A binder to this site on bacterial gluconolactonase faces a mixed chemical problem. The target's strands and loops present nonpolar side chains, charged groups and polar backbone close together, and any polar group that is buried needs a partner to replace the water it loses.

Target sequence: MVNGRDFAKLEFGVPDGLRVDAKGHVWCSGGEAVHVFHPDGTLLGRIRVPEEVANLCFGGPRGNRLFIAATTSVYAIYVNAKAPS

Starting antibody Fv: VH: EVQLVESGGGLVQPGGSLRLSCAASGYSINSNHMHWVRQAPGKGLEWVGMIIPRTGITRFNPNFKDRFTISADTSKNTAYLQMNSLRAEDTAVYYCATNDLSTFILAYWGQGTLVTVSS VL: DIQMTQSPSSLSASVGDRVTITCKSSQSDPFGDYFEATTAWYQQKPGKAPKLLIYWADSLQSGVPSRFSGSGSGTDFTLTISSLQPEDFATYYCQQQHDTPITFGQGTKVEIK

Computed backbone of the complex, before any changes:
């Protein structure tokens, strides 16, 4: 079984902010966006953020709230994904 | 300048095998993904699969998983598509393609190599 | 698998016309309302490889004329050519990669009227 740390070593190096969700998707900072990759490294989608993203994490009682730390602000959104248990 | 050149296409009989090559220049395939996409005559585009050359990990369209394999030789900067048990419906132009490292969308395509499976 | 359905399958147009091609995916964005799809648009001329026009639904690829634009979100995506030129007569494909396998639309052939 491949775990989240193995996927964090994928083709892109180690970004400043990176997290793996319960299904193995890689969520990482990329300039003024959060990128979401499939475990095979395919870019699936992204969240545009109005300033440069520094870090991110999953939170909230159900683990499906994404907190995005950017240059001046922390943004919080609900997503259809959650932190691993 | 990123360039991809496919080779190895040709005429093959049903049940036969063929290996296609994708020679890359202008970048190292070790830093990216390599995809194969095919197009039957008069038809649309169909994704065959991909390889991550640095790790050897592959993914396939399920339609091809048991008959096709993808490999890479980073020392030759070349990816390969091995096709076995070929059928008439595998007749197509086969393209290799790689993504742009800033957008992760298939931006660079070869000109393709024709595979004809016919008796 | 996500199906990408293009409309129309073909069209005839004159130089200078505004052309709109639509692409509908069979599934919405899997990660929530804030996600921008990675839908792409390609142009292909006979005997040539596909050429990327639009990435991330609405971003113009470097070297592509500004008369091409993309829009859309969720399941509905549009490629627009604001003033059709003689070199734009080609087949156009949309592509999704927000689920595997990667899939393409069936194509829209744009022909001279």
């Amino acid at each position: 079984m491949v775990n989240g740390r193995d996927f964090a070593k994928l083709e892109f190096g180690v970004p400043d902010g990176l997290r793996v969700d319960a299904k193995g998707h890689v969520w990482c900072s990329g300039g003024e966006a959060v990128h979401v990759f499939h475990p095979d490294g395919t870019l699936l989608g992204r969240i545009r953020v109005p300033e440069e993203v520094a870090n991110l994490c999953f939170g909230g009682p159900r683990g499906n709230r994404l907190f995005i730390a950017a240059t001046t602000s922390v943004y919080a959104i609900y997503v259809n994904a959650k932190a691993p248990s | 300048e990123v360039q991809l050149v496919e080779s190895g296409g040709g005429l093959v009989q049903p049940g036969g095998s063929l290996r296609l090559s994708c020679a890359a220049s202008g970048y190292s395939i070790n830093s990216n993904h390599m995809h194969w996409v095919r197009q039957a005559p008069g038809k649309g585009l169909e994704w065959v699969g991909m390889i991550i050359p640095r790790t050897g990990i592959t993914r396939f369209n399920p339609n091809f998983k048991d008959r096709f394999t993808i490999s890479a030789d980073t020392s030759k900067n070349t990816a390969y598509l091995q096709m076995n048990s070929l059928r008439a419906e595998d007749t197509a132009v086969y393209y290799c393609a790689t993504n742009d490292l800033s957008t992760f969308i298939l931006a660079y395509w070869g000109q393709g190599t024709l595979v004809t499976v016919s008796s | 698998d996500i199906q990408m359905t293009q409309s129309p399958s073909s069209l005839s147009a004159s130089v200078g016309d505004r052309v709109t091609i639509t692409c509908k995916s069979s599934q919405s964005d899997p990660f929530g309302d804030y996600f921008e799809a990675t839908t792409a648009w390609y142009q292909q001329k006979p005997g040539k490889a596909p050429k990327l026009l639009i990435y991330w639904a609405d971003s113009l690829q470097s070297g592509v004329p500004s008369r091409f634009s993309g829009s859309g979100s969720g399941t509905d995506f549009t490629l627009t050519i604001s003033s059709l030129q003689p070199e734009d007569f080609a087949t156009y494909y949309c592509q999704q990669q927000h689920d595997t396998p990667i899939t393409f639309g069936q194509g829209t052939k744009v022909e001279i009227k």

All structures and binding changes described here are computational predictions rather than observations. Numbering is sequential along each chain, and binder residues are always marked VH or VL.

## Variant 1

VH Arg59 touches target Asp40. In CDR-L1, VL Phe31 lies against target His25, Trp27, Val36 and Leu44, and VL Phe35 against Val36 and Gly45. What follows from VH R59Y + VL F31L + VL F35I?

Prediction: The variant comes out far behind the starting design. No reliable pose emerges to show which substitution is responsible.

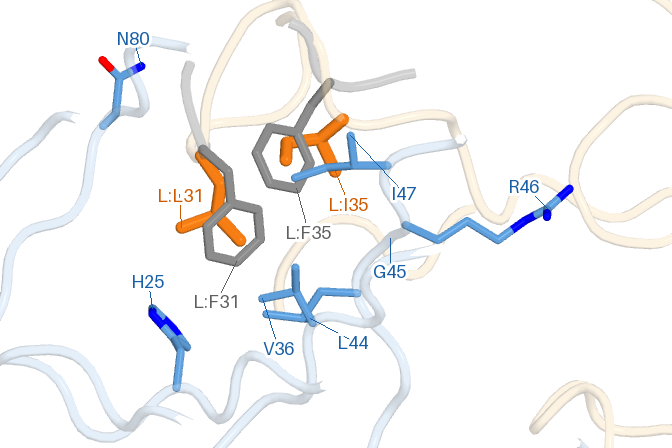
VL F31L + VL F35I near target His25, Val36 and Gly45, with old side chains gray, new ones orange and target residues blue. Each close-up shows one of several predicted models, with close polar atoms joined by dashes; only those that persist from model to model count as bonds in the text.

## Variant 2

VL Thr38 hydrogen-bonds to the backbone of target Leu43 and Leu44. In CDR-L3, VL His98 rests on Leu44, which VL Asp99 only grazes. How does VL T38M + VL H98D + VL D99M fare?

Prediction: It is expected to reduce affinity sharply. Methionine lacks threonine's hydroxyl, but with the pose uncertain, the cause stays open.

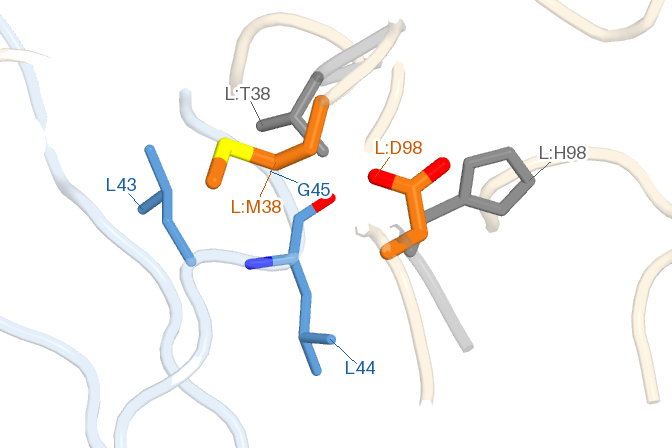
VL T38M + VL H98D, overlaid on the earlier pose beside target Leu43, Leu44 and Gly45.

## Variant 3

VL Gly32 in CDR-L1 brushes target Asn80. What does VL G32Y do?

Prediction: Binding is predicted to worsen, and the pose is unresolved. The loop may need glycine's small size or backbone freedom.

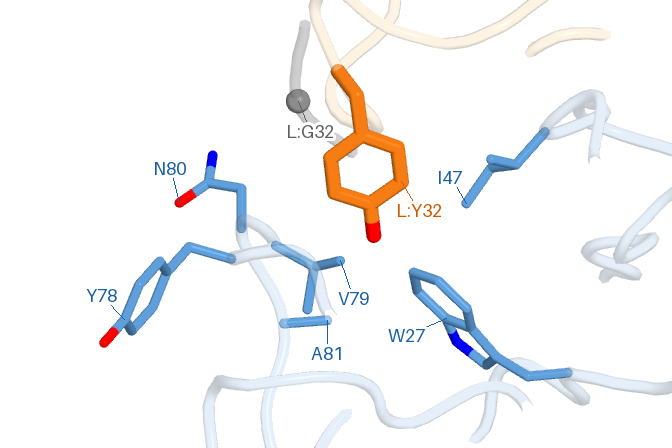
VL G32Y near target Trp27, Val79 and Asn80.

## Variant 4

Besides its hydrogen bonds, VL Thr38 fits against target Leu43, Leu44 and Gly45. What is the effect of VL T38Q alone?

Prediction: This is a predicted loss, with no dependable pose. In this setting, the longer amide may fail to replace the hydroxyl's short-range bonds.

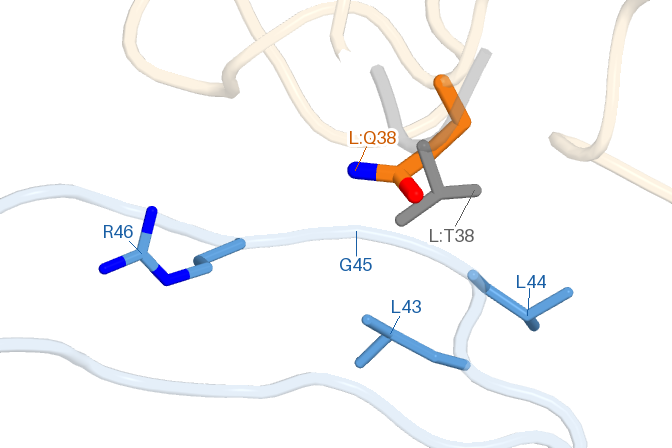
VL T38Q beside target Leu43, Leu44 and Gly45.

## Variant 5

VL Phe35 contacts target Val36 and Gly45, VL Asp58 in CDR-L2 forms a salt bridge with Arg48, and VL Asp99 skims Leu44. What about VL F35I + VL D58N + VL D99P?

Prediction: It is predicted to bind worse, leaving the start as the running best. Losing a ring or a charge could matter, but the geometry is too uncertain to tell.

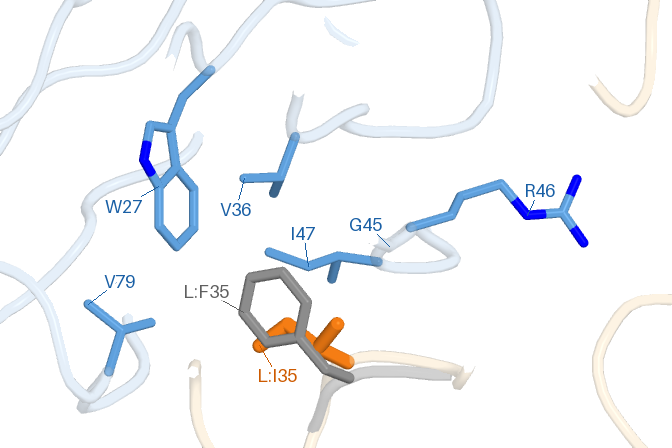
VL F35I near target Val36, Gly45 and Ile47.

## Variant 6

VL Pro101 in CDR-L3 has no consistent target contact. Does VL P101G change anything?

Prediction: It comes out far ahead in the prediction and becomes the running best. Glycine makes no steady contact either, but VH Ser102 gains a backbone hydrogen bond with target Glu11, VH His33 meets Asp40, and VH Arg59 meets His38, while some VL packing on Leu43 and Arg46 disappears. Removing proline's constraint may let the loops settle differently.

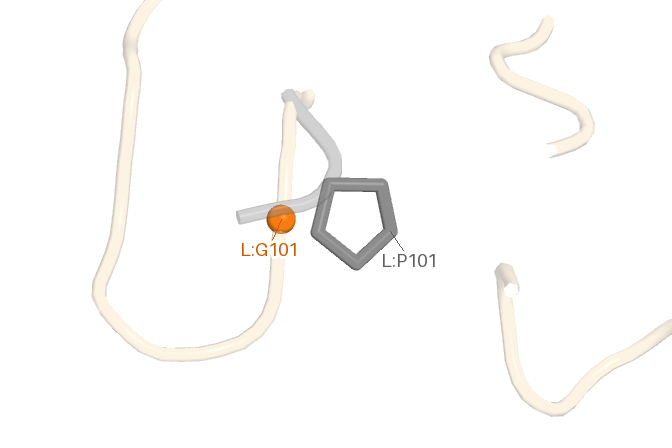
VL P101G, with no target residue close enough to draw.

## Variant 7

VH His33 in CDR-H1 touches target Asp40 and Gly41 and hydrogen-bonds to the Asp40 backbone. How does VH H33F compare?

Prediction: Predicted binding is about level, and the substitution is not kept. Phenylalanine loses the hydrogen bond but also reaches target Thr42, so added packing may compensate.

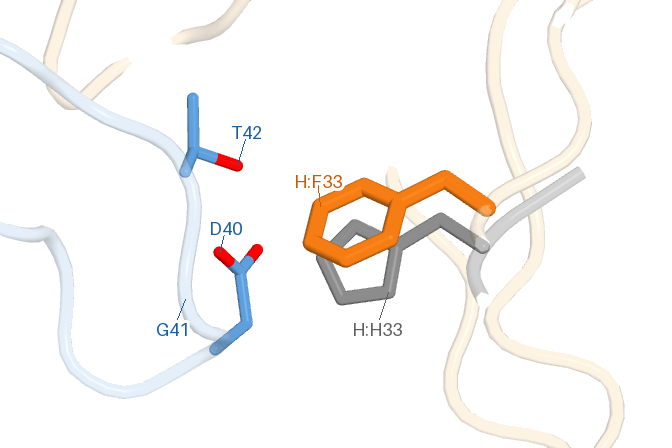
VH H33F beside target Asp40, Gly41 and Thr42.

## Variant 8

VH His33 sits on target Asp40 and Gly41, VL Phe31 sits among His25, Trp27, Val36 and Leu44, and VL Asp58 now pairs with Arg46 and Arg48. What results from VH H33Y + VL F31L + VL D58L?

Prediction: The set is expected to reduce affinity. VH Tyr33 bonds to the target Gly41 backbone, VL Leu31 loses His25 and Leu44, and VL Leu58 cannot form salt bridges. Lost packing and charge pairing may both contribute.

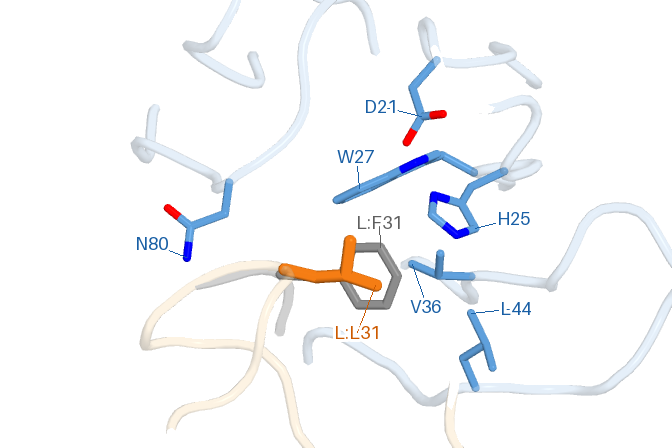
VL F31L near target His25, Trp27, Val36 and Leu44.

## Variant 9

In CDR-L1, VL Asp29 makes a backbone hydrogen bond to target Asn80, VL Ala37 grazes Leu44 and Gly45, and VL Thr38 bonds to the backbone from Leu43 to Gly45. Where does VL D29S + VL A37V + VL T38Q land?

Prediction: It is predicted to bind better, and all three join VL P101G in the running best. VL Ser29 and VL Val37 touch only lightly, while VL Gln38 keeps the backbone-to-backbone bond with target Leu44. VH His33 shifts to target Thr42, and VH Phe104 gains Gly41. Since VL T38Q alone fell behind earlier, its effect may depend on context, or its companions may outweigh it.

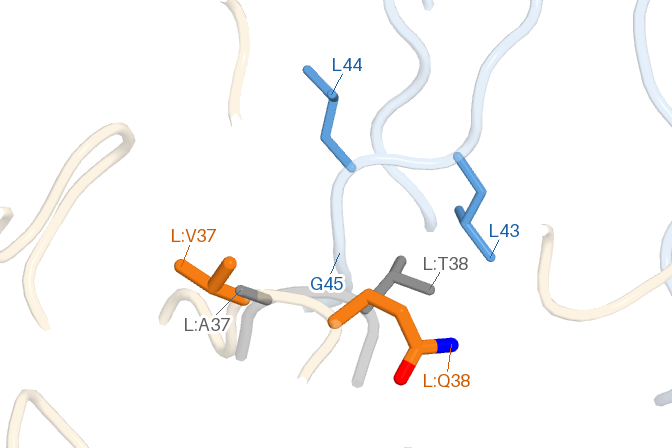
VL A37V + VL T38Q beside target Leu43, Leu44 and Gly45.

## Variant 10

VH Arg59 in CDR-H2 leans on target His38 and forms a salt bridge with Asp40. What happens with VH R59E?

Prediction: The predicted loss is large. Glutamate scarcely reaches target His38, and the bridge is gone. The reversal probably turns attraction to Asp40 into repulsion.

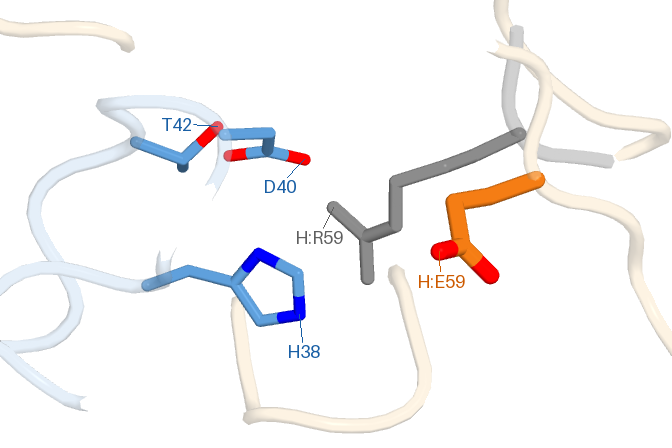
VH R59E near target His38, Asp40 and Thr42.

## Variant 11

VH Ser102 in CDR-H3 contacts target Glu11. Does VH S102I matter?

Prediction: Expected affinity is essentially unchanged, and serine stays. Isoleucine makes the same contact, suggesting that the hydroxyl is dispensable.

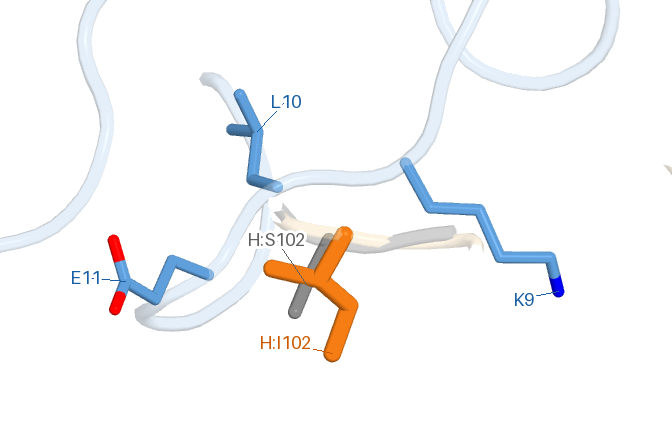
VH S102I beside target Lys9, Leu10 and Glu11.

## Variant 12

VH Ser102 meets target Glu11, VH Thr103 brushes Glu11 and Leu43, and VL Gln97 lies against Thr42 and Leu44. How does VH S102Q + VH T103M + VL Q97S perform?

Prediction: It comes out behind in the prediction. Both new VH residues engage target Leu43, but VH Phe104 loses Gly41 and Leu43, and VL Ser97 hardly reaches Leu44. The new contacts may displace more useful ones.

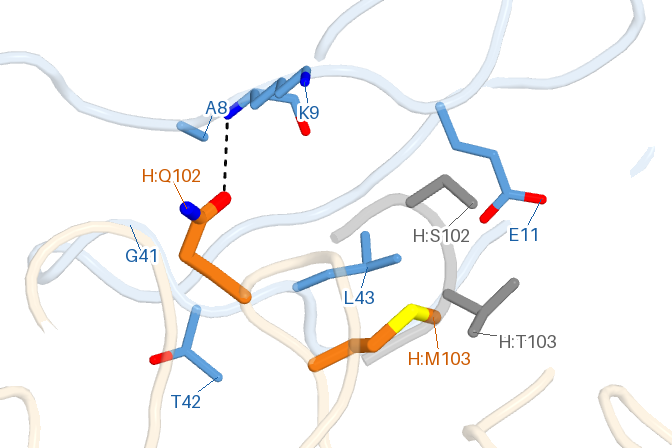
VH S102Q + VH T103M near target Glu11 and Leu43, with the old binder overlaid on the new pose.

## Variant 13

VL Phe35 now covers target Val36 and the strand from Leu44 to Ile47. What does VL F35M bring?

Prediction: It is predicted to bind far worse. Methionine keeps all these contacts except Leu44, so contacts alone hardly explain the size of the loss. A rigid, flat ring may cover the strand better than a flexible chain.

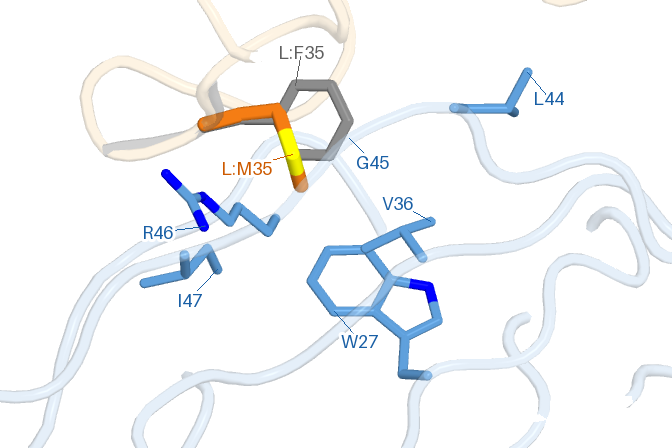
VL F35M against target Val36 and Leu44 through Ile47.

## Variant 14

VL Phe31 occupies the patch around target Trp27, VL Gly32 skims Val79 and Asn80, and VL Asp99 now hydrogen-bonds with His25 and His38. What comes of VL F31L + VL G32R + VL D99N?

Prediction: A large loss is predicted. VL Leu31 retains only target Trp27 and loses the backbone bond to Asn80, VL Arg32 finds no steady partner, and VL Asn99 still bonds to His25. This suggests a loosened CDR-L1, without singling out one substitution.

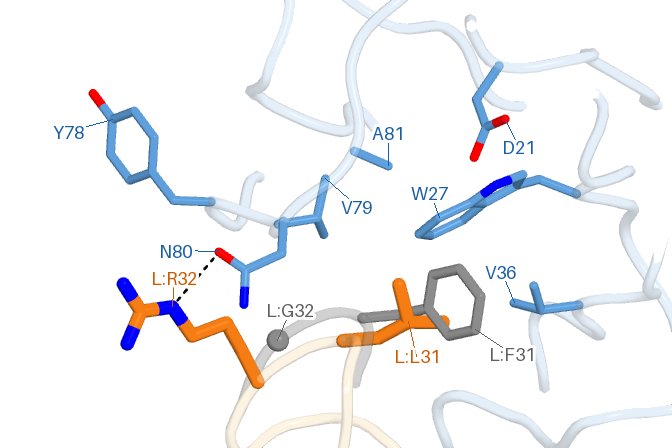
VL F31L + VL G32R near target Trp27, Val36 and Asn80.

## Variant 15

VH Leu101 grazes target Lys9, VH Phe104 spans Gly41 to Leu43, and VL Phe31 contacts His25, Trp27, Val36 and Leu44. What about VH L101F + VH F104L + VL F31L?

Prediction: Together they are expected to reduce affinity. VH Phe101 still only grazes target Lys9, VH Leu104 trades Gly41 and Thr42 for Phe37, and VL Leu31 loses His25 and Leu44. The added ring seemingly cannot make up for those removed.

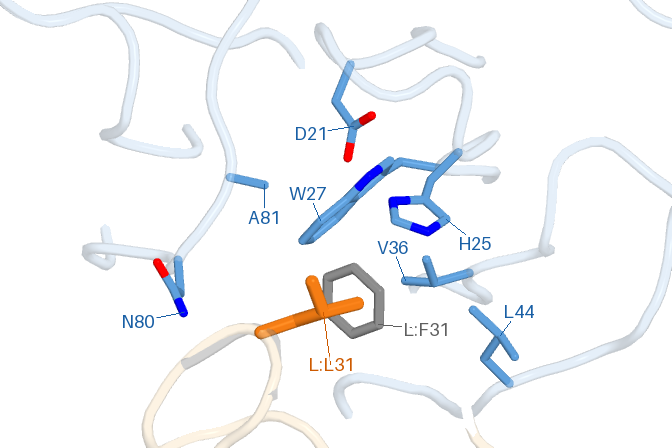
VL F31L among target His25, Trp27, Val36 and Leu44.

## Variant 16

VH Asn99 in CDR-H3 has no stable target contact. How does VH N99I fare?

Prediction: The prediction is roughly a tie, so the running best stands. Isoleucine also lacks a steady contact, and shifts at VH His33 and VH Phe104 apparently have little net effect.

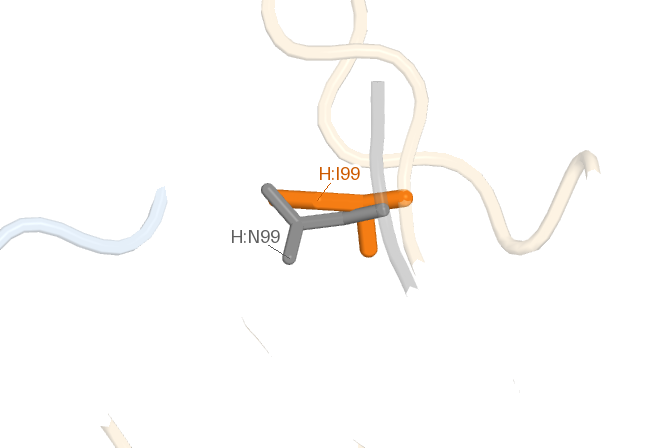
VH N99I, with no target residue near enough to show.

## Variant 17

VL Phe31 nestles by target Trp27 and Leu44, VL Asp99 bonds with His25 and His38, and VL Gly101 has no steady partner. What follows from VL F31Y + VL D99G + VL G101L?

Prediction: The variant comes out far behind in the prediction. VL Tyr31 hydrogen-bonds to target His25 and reaches Ala81 but leaves Leu44, and VL Gly99 loses both histidines. VL Leu101 stays out of contact yet may restrict the loop. Any of these could contribute.

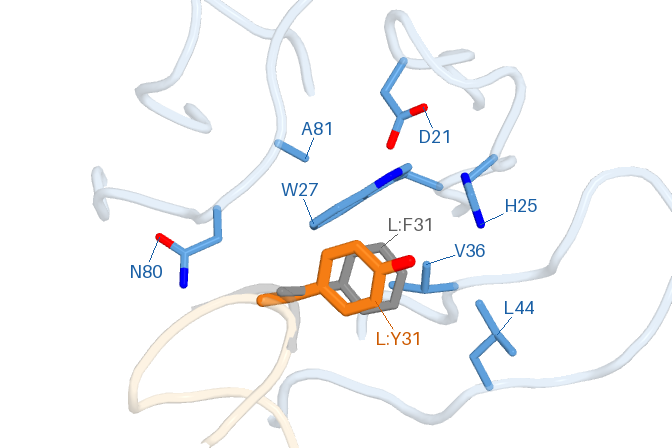
VL F31Y near target His25, Trp27 and Ala81.

## What this target wants

The best design overall is variant 9, carrying VL D29S + VL A37V + VL T38Q + VL P101G. It is predicted to bind far better than the start, with a confidently modelled interface.

Final design: VH: EVQLVESGGGLVQPGGSLRLSCAASGYSINSNHMHWVRQAPGKGLEWVGMIIPRTGITRFNPNFKDRFTISADTSKNTAYLQMNSLRAEDTAVYYCATNDLSTFILAYWGQGTLVTVSS VL: DIQMTQSPSSLSASVGDRVTITCKSSQSSPFGDYFEVQTAWYQQKPGKAPKLLIYWADSLQSGVPSRFSGSGSGTDFTLTISSLQPEDFATYYCQQQHDTGITFGQGTKVEIK

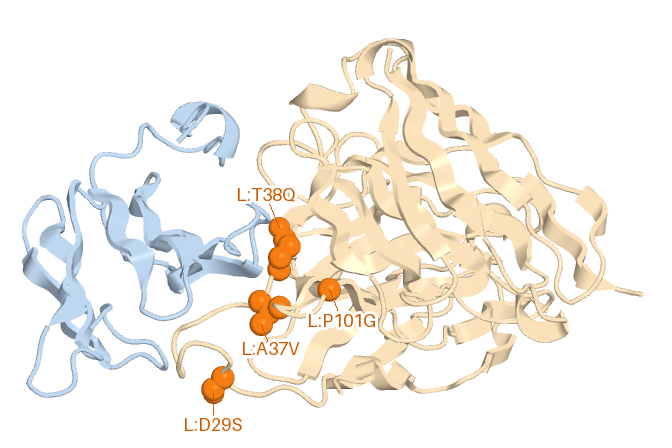
The final complex, with the target pale blue, the binder pale orange and side chains that differ from the start as orange spheres.

The predictions most clearly favor an aromatic ring at VL 35 over target Val36 and Leu44 to Ile47, a positive side chain at VH 59 beside Asp40, and glycine at VL 101, which seems to act indirectly. Glycine also looks preferable at VL 32. Phenylalanine appears to suit VL 31, by target Trp27, and VH 104, over Gly41 to Leu43, although neither is changed alone.

Polar contacts complete the modelled interface. VL Glu36 pairs with target Arg46 and Arg48, VL Gln38 bonds through its backbone to Leu44, and VL Asp99 bonds to His25, but their separate contributions are unknown. VH 33, VH 99 and VH 102 each accept a nonpolar replacement without predicted gain.

The predictions argue against a negative charge facing target Asp40, bulk at VL 32, and exchanging the CDR-L1 phenylalanines for nonaromatic side chains.